# Mutating an antibody against ribosomal protein bL21

Our target was the large ribosomal subunit protein bL21 from the Microgenomates group: MVTFAVVKTGGQQFLVKENDVITVSKLEKKEKEKIELETLAIFDDEGKSIEIGTPYLTKKVSVEIIAQGKGLKIRVARFKAKSRYRKVTGFRPQLTSLKILKI

The starting antibody Fv, numbered sequentially along each chain, was: VH: QVQLQQSGAELVRPGTSVKVSCKASGYDFTKSFIQWIKQRPGQGLEWIGVILPGVGFTDYNANFKGKATLTADKSSSIVYMQLSSLTSDDSAVYFCARPPQSEKTSGDYWGQGTTLTVSS VL: DVVMTQTPLSLPVSLGDQASISCSSSQSVLSSKGYTRLHWYLQKPGQSPKLLIYKASNRASGVPDRFSGSGSGTYFTLKISRVEAEDLGVYFCSQDDLFNTTFGGGTKLEIK

Structure prediction before any mutation:
């Protein structure tokens, strides 16, 4: 039996289970620090238990900070109407990797 | 008994959008995932994505990001799939279904299918 | 992405024969985390698929015991001990982890 959760962080929802790694907008936390995420749902893949928040459950999923770093470069396309050519500029958001602990 | 009832067949023009519905009954709509599956004539099954209606969580096959959008109306127990920028490749039968669970094998796990024809 | 490969693509049989359909995956469907699921479906002409076997070996409600599933890791088998006319159609395997489902290409079970 595997327990899953839907968690919310950085304005995004993630479907997670124990030992998953997710990448979110940078958090001002140290590596190996443990925090809790807002949790919307907890369920198993057997259908025997399911909890749905309204919108959040009182139970929160614990995670560990495992890395701090910049994410993939996001390309931003701009069109200059007067010159009819494009200029592409790079943007690289700062990110934090979280490891999902026991749910 | 669990039932998923889909909207009727659609005949649409290329470049338009269409919205297919899937009405659920016989269970707590908010507590089960609903997935969508594409079947082109003479081809196999292709997973489009999934929604958890209780909280609005969605996840998509990379091939359908930007093509399909899943939404749910909890008050009516209906899931919607919108397909955009339609082409002839989108002509298929589309199914809504509940993923298998050990205690949820009663009735139909699949809707009856909605045939979409994109006429060029 | 996990690629599911079914063999054979077509399986002609006589009624009463035993039938065997194989499904292999490009990656283990039973990861060390234990949450990947393998399922079998039958789709009869003009119908939606119906679940036969879930989690490799469990028969869905109402499925006759002549259907059995087995296997682990990357290789799975569906067996029909004695084929009946109602068993004809296209069989699909699938795997998932509650999202990102992939299906095998299908096996058509048909009369010789």
């Amino acid at each position: 039996m595997v327990t899953f959760a839907v968690v919310k962080t950085g304005g995004q929802q993630f479907l997670v289970k124990e030992n998953d790694v997710i990448t979110v907008s940078k958090l001002e936390k140290k590596e190996k620090e443990k925090i809790e995420l807002e949790t919307l749902a907890i369920f198993d893949d057997e259908g025997k238990s399911i909890e749905i928040g309204t919108p959040y459950l009182t139970k929160k999923v614990s995670v560990e900070i495992i890395a701090q770093g910049k994410g993939l470069k996001i390309r931003v396309a701009r069109f200059k109407a007067k010159s009819r050519y494009r200029k592409v500029t790079g943007f690289r958001p700062q990110l934090t990797s979280l490891k999902i602990l026991k749910i | 008994q669990v039932q998923l009832q889909q909207s009727g067949a659609e005949l649409v023009r290329p470049g338009t959008s269409v919205k297919v519905s899937c009405k659920a009954s016989g269970y707590d709509f908010t507590k089960s995932f609903i997935q969508w599956i594409k079947q082109r004539p003479g081809q196999g099954l292709e997973w489009i994505g999934v929604i958890l209606p209780g909280v609005g969580f969605t996840d998509y096959n990379a091939n359908f990001k930007g093509k399909a959008t899943l939404t749910a109306d909890k008050s009516s127990s209906i899931v919607y799939m919108q397909l955009s920028s339609l082409t002839s490749d989108d002509s298929a039968v589309y199914f809504c279904a509940r993923p298998p669970q050990s205690e949820k094998t009663s009735g139909d796990y699949w809707g009856q299918g909605t045939t979409l024809t994109v006429s060029s | 992405d996990v690629v599911m490969t079914q063999t054979p693509l077509s399986l002609p049989v006589s009624l009463g024969d035993q039938a065997s359909i194989s499904c292999s995956s490009s990656q283990s469907v039973l990861s060390s985390k234990g949450y990947t699921r393998l399922h079998w479906y039958l789709q009869k002409p003009g119908q939606s698929p119906k679940l036969l076997i879930y989690k490799a070996s469990n028969r869905a409600s109402g499925v006759p015991d002549r259907f059995s599933g087995s296997g682990s890791g990357t290789y799975f088998t569906l067996k029909i001990s004695r084929v009946e006319a109602e068993d004809l159609g296209v069989y699909f395997c699938s795997q998932d982890d509650l999202f990102n489902t992939t299906f095998g290409g299908g096996t058509k079970l048909e009369i010789k």

Every structure and every change in binding here came from prediction, not measurement.

## Candidate 1

We began with heavy-chain F33I and light-chain D97L and F99W, and predicted binding was essentially unchanged. Heavy-chain Ile33 lost the old ring's contact with target Phe43. Light-chain Trp99 traded target Leu15 for Phe43 and Gly47, while light-chain Leu97 reached target Asp45. The antibody shifted, and gains may have offset losses. The starting design remained the parent sequence.

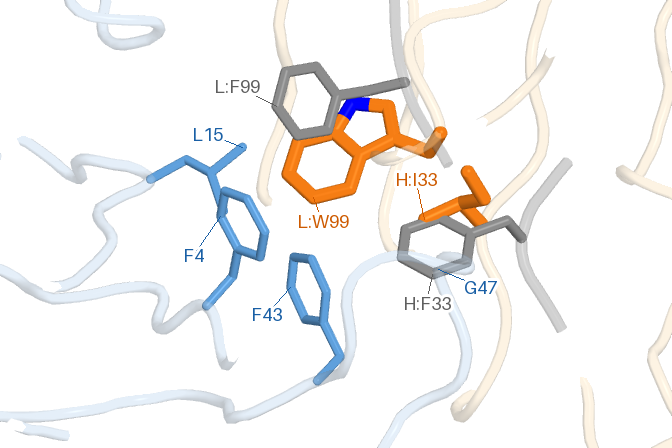
Light-chain F99W and heavy-chain F33I are shown with old side chains in gray, new ones in orange, and target Phe4, Leu15, Phe43 and Gly47 in blue. Each close-up shows one of several predicted models, with close polar atoms joined by dashes; the text counts only contacts that most of the models share.

## Candidate 2

Heavy-chain V55W, G56H and S102N came out far behind in the prediction. Heavy-chain Val55 had rested against target Leu40 and hydrogen-bonded through its backbone to target Gln13, while heavy-chain Ser102 had bonded to target Glu46. The mutant could not be placed reliably, so crowding by the larger side chains was only a possibility.

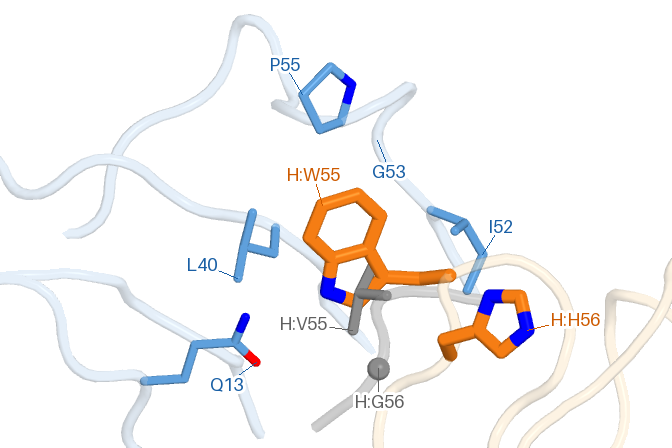
Heavy-chain V55W and G56H appear with target Gln13, Leu40 and Ile52.

## Candidate 3

With heavy-chain P99R and light-chain K33Y and D97L, predicted binding was improved. Light-chain Lys33 had only grazed target Val2, but tyrosine lay against target Met1, Asp44, Glu46 and Lys48 and hydrogen-bonded to Asp44. A broad ring with a polar tip plausibly suited this charged loop.

Heavy-chain Arg99 added a hydrogen bond to the backbone of target Asp45, which proline could not donate, and light-chain Leu97 merely brushed that residue. Although no mutation could be credited alone, all three entered the parent sequence.

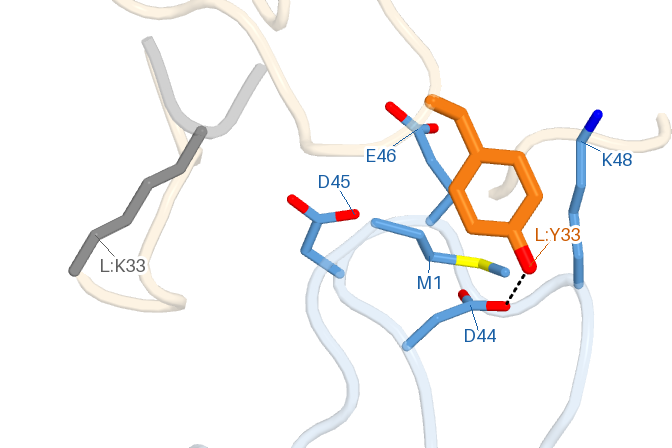
Light-chain K33Y is shown with target Met1, Asp44, Asp45, Glu46 and Lys48.

## Candidate 4

Next came heavy-chain F33V and L52F with light-chain Y33D, which were predicted to impair binding. Light-chain Asp33 held only target Met1, giving up the tyrosine's contacts along the acidic loop, where another negative charge was probably unwelcome. Heavy-chain Val33 lost target Phe43, and the antibody shifted. Heavy-chain Phe52 exchanged target Ile52 for Phe43 and Ile50, apparently without making up the difference.

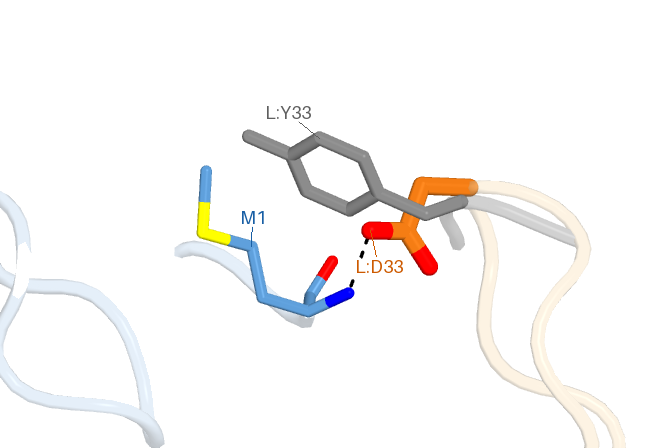
Light-chain Y33D is drawn beside target Met1.

## Candidate 5

Heavy-chain V55L and S102H with light-chain S31F reduced predicted binding. Heavy-chain Leu55 extended its hydrophobic contact from target Leu40 to Val6 and Ile52 as well. But consider target Glu46: heavy-chain His102 leaned on it without the former backbone hydrogen bond, and light-chain Phe31 lost the serine's bond to it, making no lasting contact. Those polar interactions may have been worth more than the added packing.

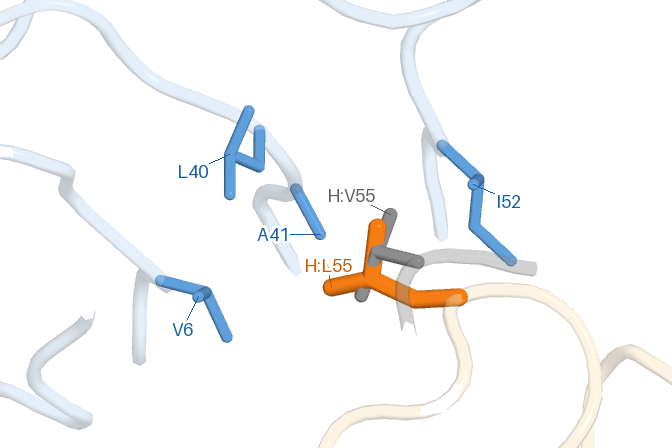
Heavy-chain V55L appears among target Val6, Leu40, Ala41 and Ile52.

## Candidate 6

What about exchanging aromatics, with heavy-chain F33Y and F57W and light-chain Y35F? Predicted binding was greatly reduced. Heavy-chain Tyr33 kept target Phe43 and added Ile50 and a bond to the Asp44 backbone. Heavy-chain Trp57 also reached target Phe43, and light-chain Phe35 stayed against target Glu46. These contacts did not explain the result, although light-chain Ser32 did lose its hydrogen bonds to target Asp45.

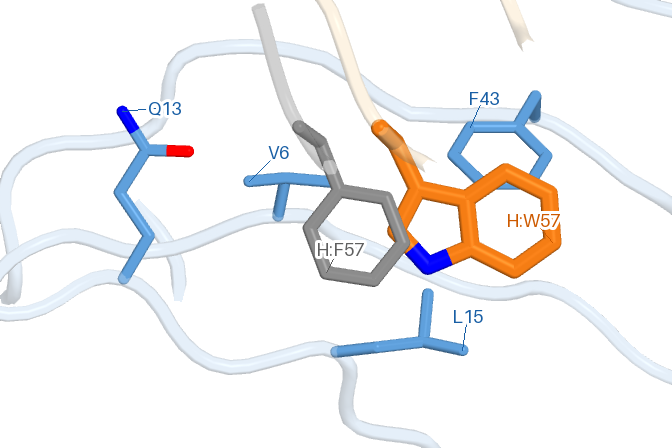
Heavy-chain F57W is shown with target Val6, Gln13, Leu15 and Phe43.

## Candidate 7

Heavy-chain S102G with light-chain Y35H and F99L came out ahead in the prediction. Light-chain His35 preserved the tyrosine's packing against target Glu46 and added a hydrogen bond, perhaps because its ring nitrogen was better placed than the old hydroxyl. Heavy-chain Gly102 kept the backbone-to-backbone bond with that glutamate, which required no side chain. Light-chain Leu99 touched target Leu15 instead of Phe4 and Phe43. The three mutations joined the parent sequence as a group.

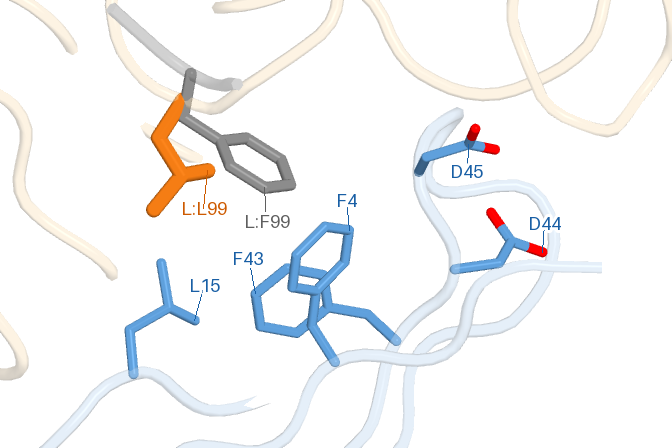
Light-chain F99L appears with target Phe4, Leu15 and Phe43.

## Candidate 8

Heavy-chain F57P with light-chain S32T and Y33W was predicted to impair binding. Light-chain Trp33 retained much of the tyrosine's packing but lost target Asp44, hydrogen bond included, suggesting that the hydroxyl mattered. Light-chain Thr32 kept most of the serine's contacts, though its backbone no longer bonded to target Asp45. Meanwhile, heavy-chain Pro57 withdrew from target Val6 and Leu15.

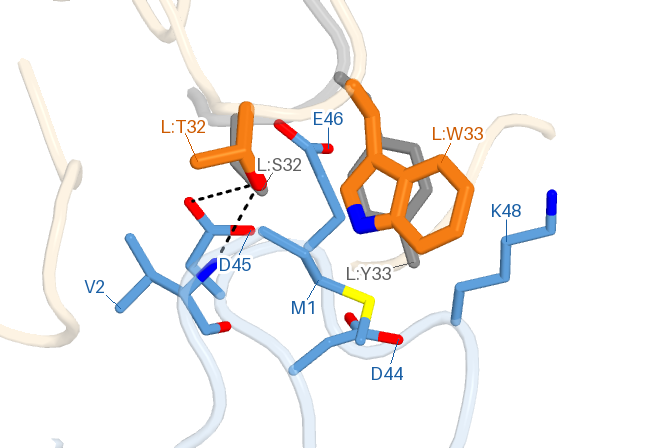
Light-chain Y33W and S32T are drawn with target Met1, Val2, Asp44, Asp45, Glu46 and Lys48.

## Candidate 9

With heavy-chain R99H and P100V and light-chain S32R, predicted binding was sharply reduced. Light-chain Ser32 had linked target Val2 and Asp45 through hydrogen bonds. Arginine, probably too long for that niche, only skimmed target Glu18. Both heavy-chain positions lost their faint contacts, and neighboring Gln101 and Gly102 lost their bonds to the target backbone, as though the heavy-chain loop had changed shape.

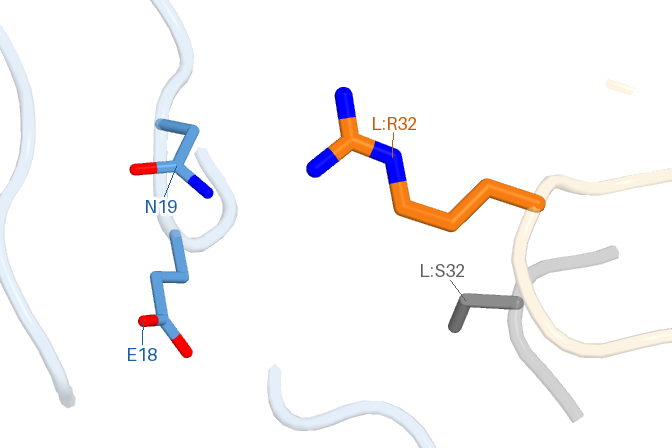
Light-chain S32R is shown near target Glu18 and Asn19.

## Candidate 10

The combination of heavy-chain G56E and G102V with light-chain S32P fell far behind in the prediction. Light-chain Pro32, having neither a hydroxyl nor a backbone NH, touched target Val2 but made none of the serine's hydrogen bonds. Heavy-chain Val102 replaced the backbone bond to target Glu46 with packing against Glu46 and Lys48. Heavy-chain Glu56, like the glycine, hardly reached target Gln13. Lost hydrogen bonding again seemed a likely cost.

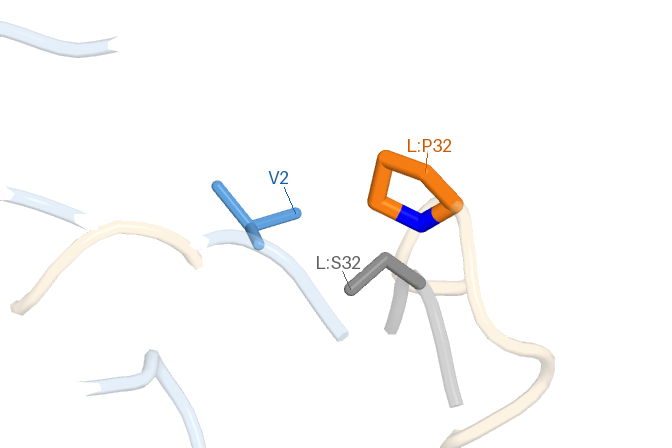
Light-chain S32P appears beside target Val2.

## Candidate 11

Heavy-chain F33L and G56A with light-chain R37E were predicted to impair binding severely. Light-chain Arg37 had rested against target Glu46. Its replacement formed a salt bridge with target Lys48, but bringing negative charge to a mostly acidic loop may have outweighed that pairing. Heavy-chain Leu33 also swapped target Phe43 for Ile50, and heavy-chain Ala56 made no persistent contact.

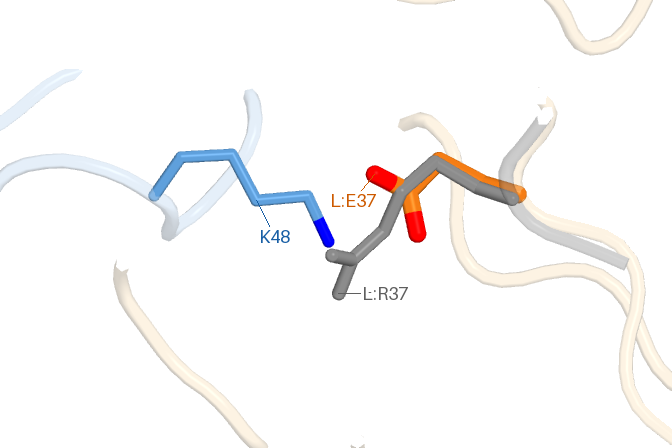
Light-chain R37E is drawn with target Lys48.

## Candidate 12

For heavy-chain G56M and Q101F with light-chain H35Q, predicted binding was reduced. Heavy-chain Phe101 found hydrophobic partners in target Phe43 and Ile50 but surrendered the glutamine's bond to the backbone of target Gly47. Light-chain Gln35 lost the bond to target Glu46, as did light-chain Ser31 and heavy-chain Gly102. Heavy-chain Met56 remained peripheral. The new packing apparently could not replace the polar network.

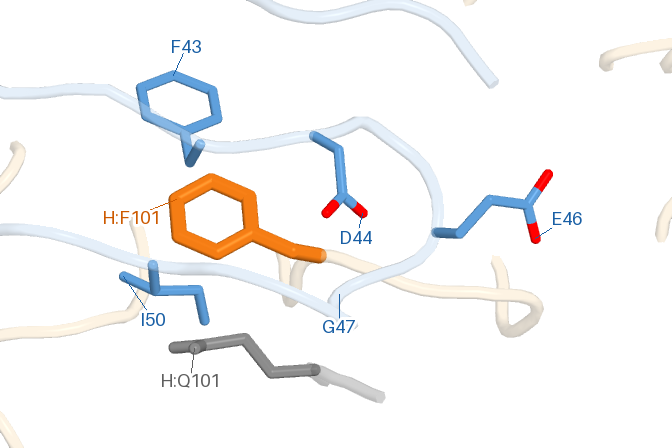
Heavy-chain Q101F is shown with target Phe43, Glu46, Gly47 and Ile50.

## Candidate 13

Then came heavy-chain T30I and V55E with light-chain L97K, which finished far behind in the prediction. Heavy-chain Glu55 lay against target Leu40, as valine had, and also against Ala41 and Ile52. A carboxylate among such nonpolar neighbors probably paid heavily for shedding water. The other two mutated positions remained marginal, while light-chain Leu99 lost target Leu15.

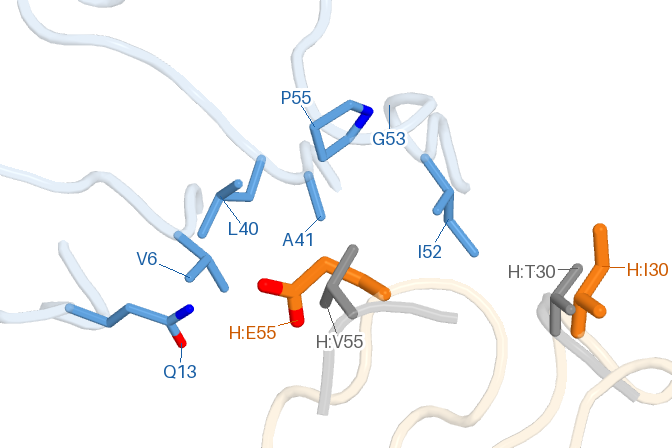
Heavy-chain V55E and T30I appear with target Val6, Leu40, Ala41 and Ile52.

## Candidate 14

Heavy-chain F57A and E103D with light-chain L30I were predicted to improve binding. Heavy-chain Ala57 kept target Val6 but relinquished Gln13 and Leu15. Nearby, heavy-chain Val55 gained target Val6 and Ala41, and heavy-chain Leu52 gained target Phe43, so removing the ring may have let this loop settle closer.

Heavy-chain Asp103 preserved the salt bridge to target Lys48 with a shorter side chain, and light-chain Ile30, like leucine, made no stable contact. Their separate contributions were unresolved, and all three passed into the parent sequence.

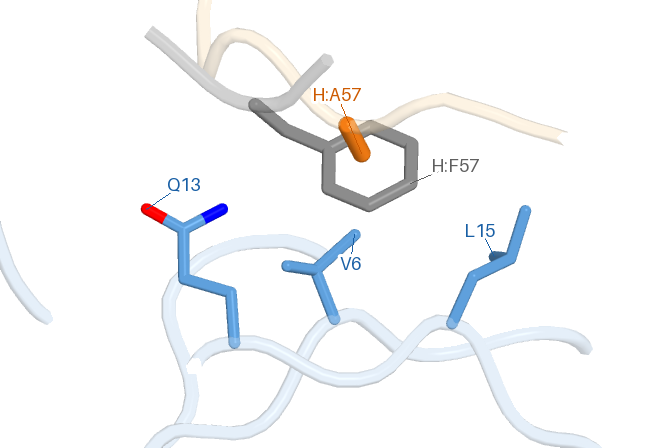
Heavy-chain F57A is drawn with target Val6, Gln13 and Leu15.

## Candidate 15

Light-chain R37L, L98V and L99E came out behind in the prediction. Light-chain Leu37 still touched target Glu46 but could not reproduce the arginine's salt bridge. Light-chain Glu99 left target Phe43 for Phe4 and a salt bridge with Lys17, while light-chain Val98 exchanged target Val2 for Phe43 and Asp45. Heavy-chain Arg99 also lost its bond to target Asp45. Perhaps holding the acidic loop counted for more than the new charge pair.

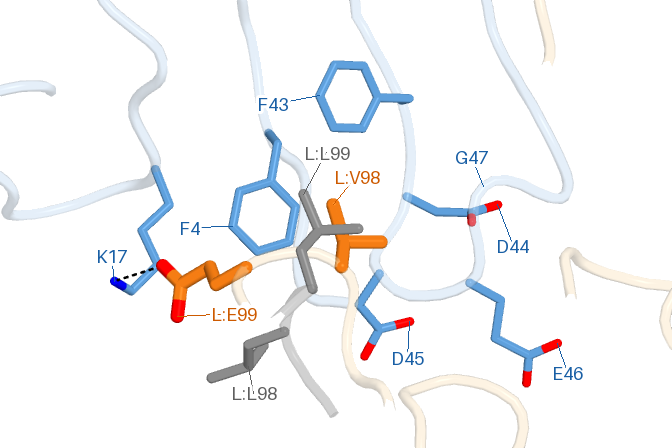
Light-chain L98V and L99E are shown with target Phe4, Lys17, Phe43 and Asp45.

## Candidate 16

Heavy-chain T30E, I34M and D108A left predicted binding about the same. Heavy-chain position 30 only grazed target Ile52 before and after, and the other two had no consistent target contact in either form. That fitted the neutral result, and the parent sequence stayed as it was.

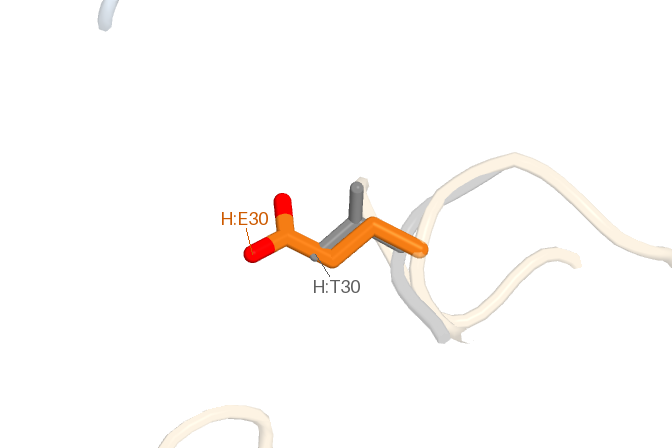
Heavy-chain T30E is shown, with no target residue near enough to draw.

## Candidate 17

With heavy-chain G54V and light-chain Y33N and H35R, predicted binding was greatly reduced. Light-chain Asn33 retained only target Met1 from the tyrosine's broad footprint. Light-chain Arg35 lost the hydrogen bond to target Glu46 and approached target Lys48, where like charges probably repelled. Heavy-chain Val54 pressed more closely on target Ile52, but its neighbor Val55 lost target Leu40 and the bond to Gln13.

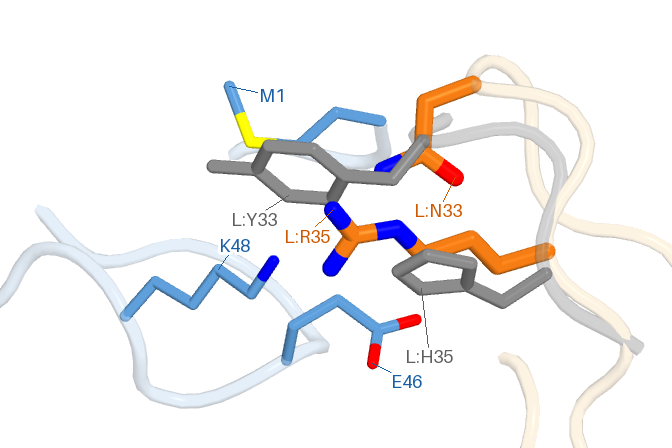
Light-chain Y33N and H35R appear with target Met1, Glu46 and Lys48.

## What this target wanted from a binder

Candidate 14, which also carried the mutations of candidates 3 and 7, was the best overall and came out far ahead of the start in the prediction. Its sequence was: VH: QVQLQQSGAELVRPGTSVKVSCKASGYDFTKSFIQWIKQRPGQGLEWIGVILPGVGATDYNANFKGKATLTADKSSSIVYMQLSSLTSDDSAVYFCARRPQGDKTSGDYWGQGTTLTVSS VL: DVVMTQTPLSLPVSLGDQASISCSSSQSVISSYGHTRLHWYLQKPGQSPKLLIYKASNRASGVPDRFSGSGSGTYFTLKISRVEAEDLGVYFCSQDLLLNTTFGGGTKLEIK

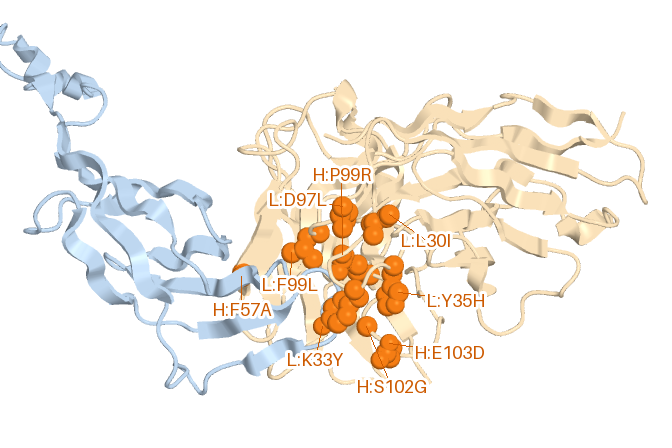
The whole final complex shows the target in pale blue, the binder in pale orange, and side chains that differ from the start as orange spheres.

So what did the predictions favor? In the confidently modelled final interface, hydrogen-bonding groups surrounded the target loop from Asp44 to Lys48. The light chain supplied small hydroxyl residues at Ser31 and Ser32, polar rings at Tyr33 and His35, and positive charges at Arg37 and Lys55 facing target Glu46. Heavy-chain Arg99, Gln101 and the compact Gly102 held the loop's backbone, while heavy-chain Asp103 paired with target Lys48.

On the target's strands, the predictions favored nonpolar residues: heavy-chain Phe33 and Leu52 and light-chain Leu99 against target Phe43, heavy-chain Val55 against target Val6, Leu40 and Ala41, and a small heavy-chain Ala57 alongside.

Because mutations always came in groups, the warnings remained inferences. The predictions disfavored candidates with charge or extra bulk at heavy-chain 55, a replacement for heavy-chain Gly56, larger residues at heavy-chain 102, or acids at light-chain 33 and 37. Above all, they disfavored giving up hydrogen bonds to the acidic loop in exchange for more packing.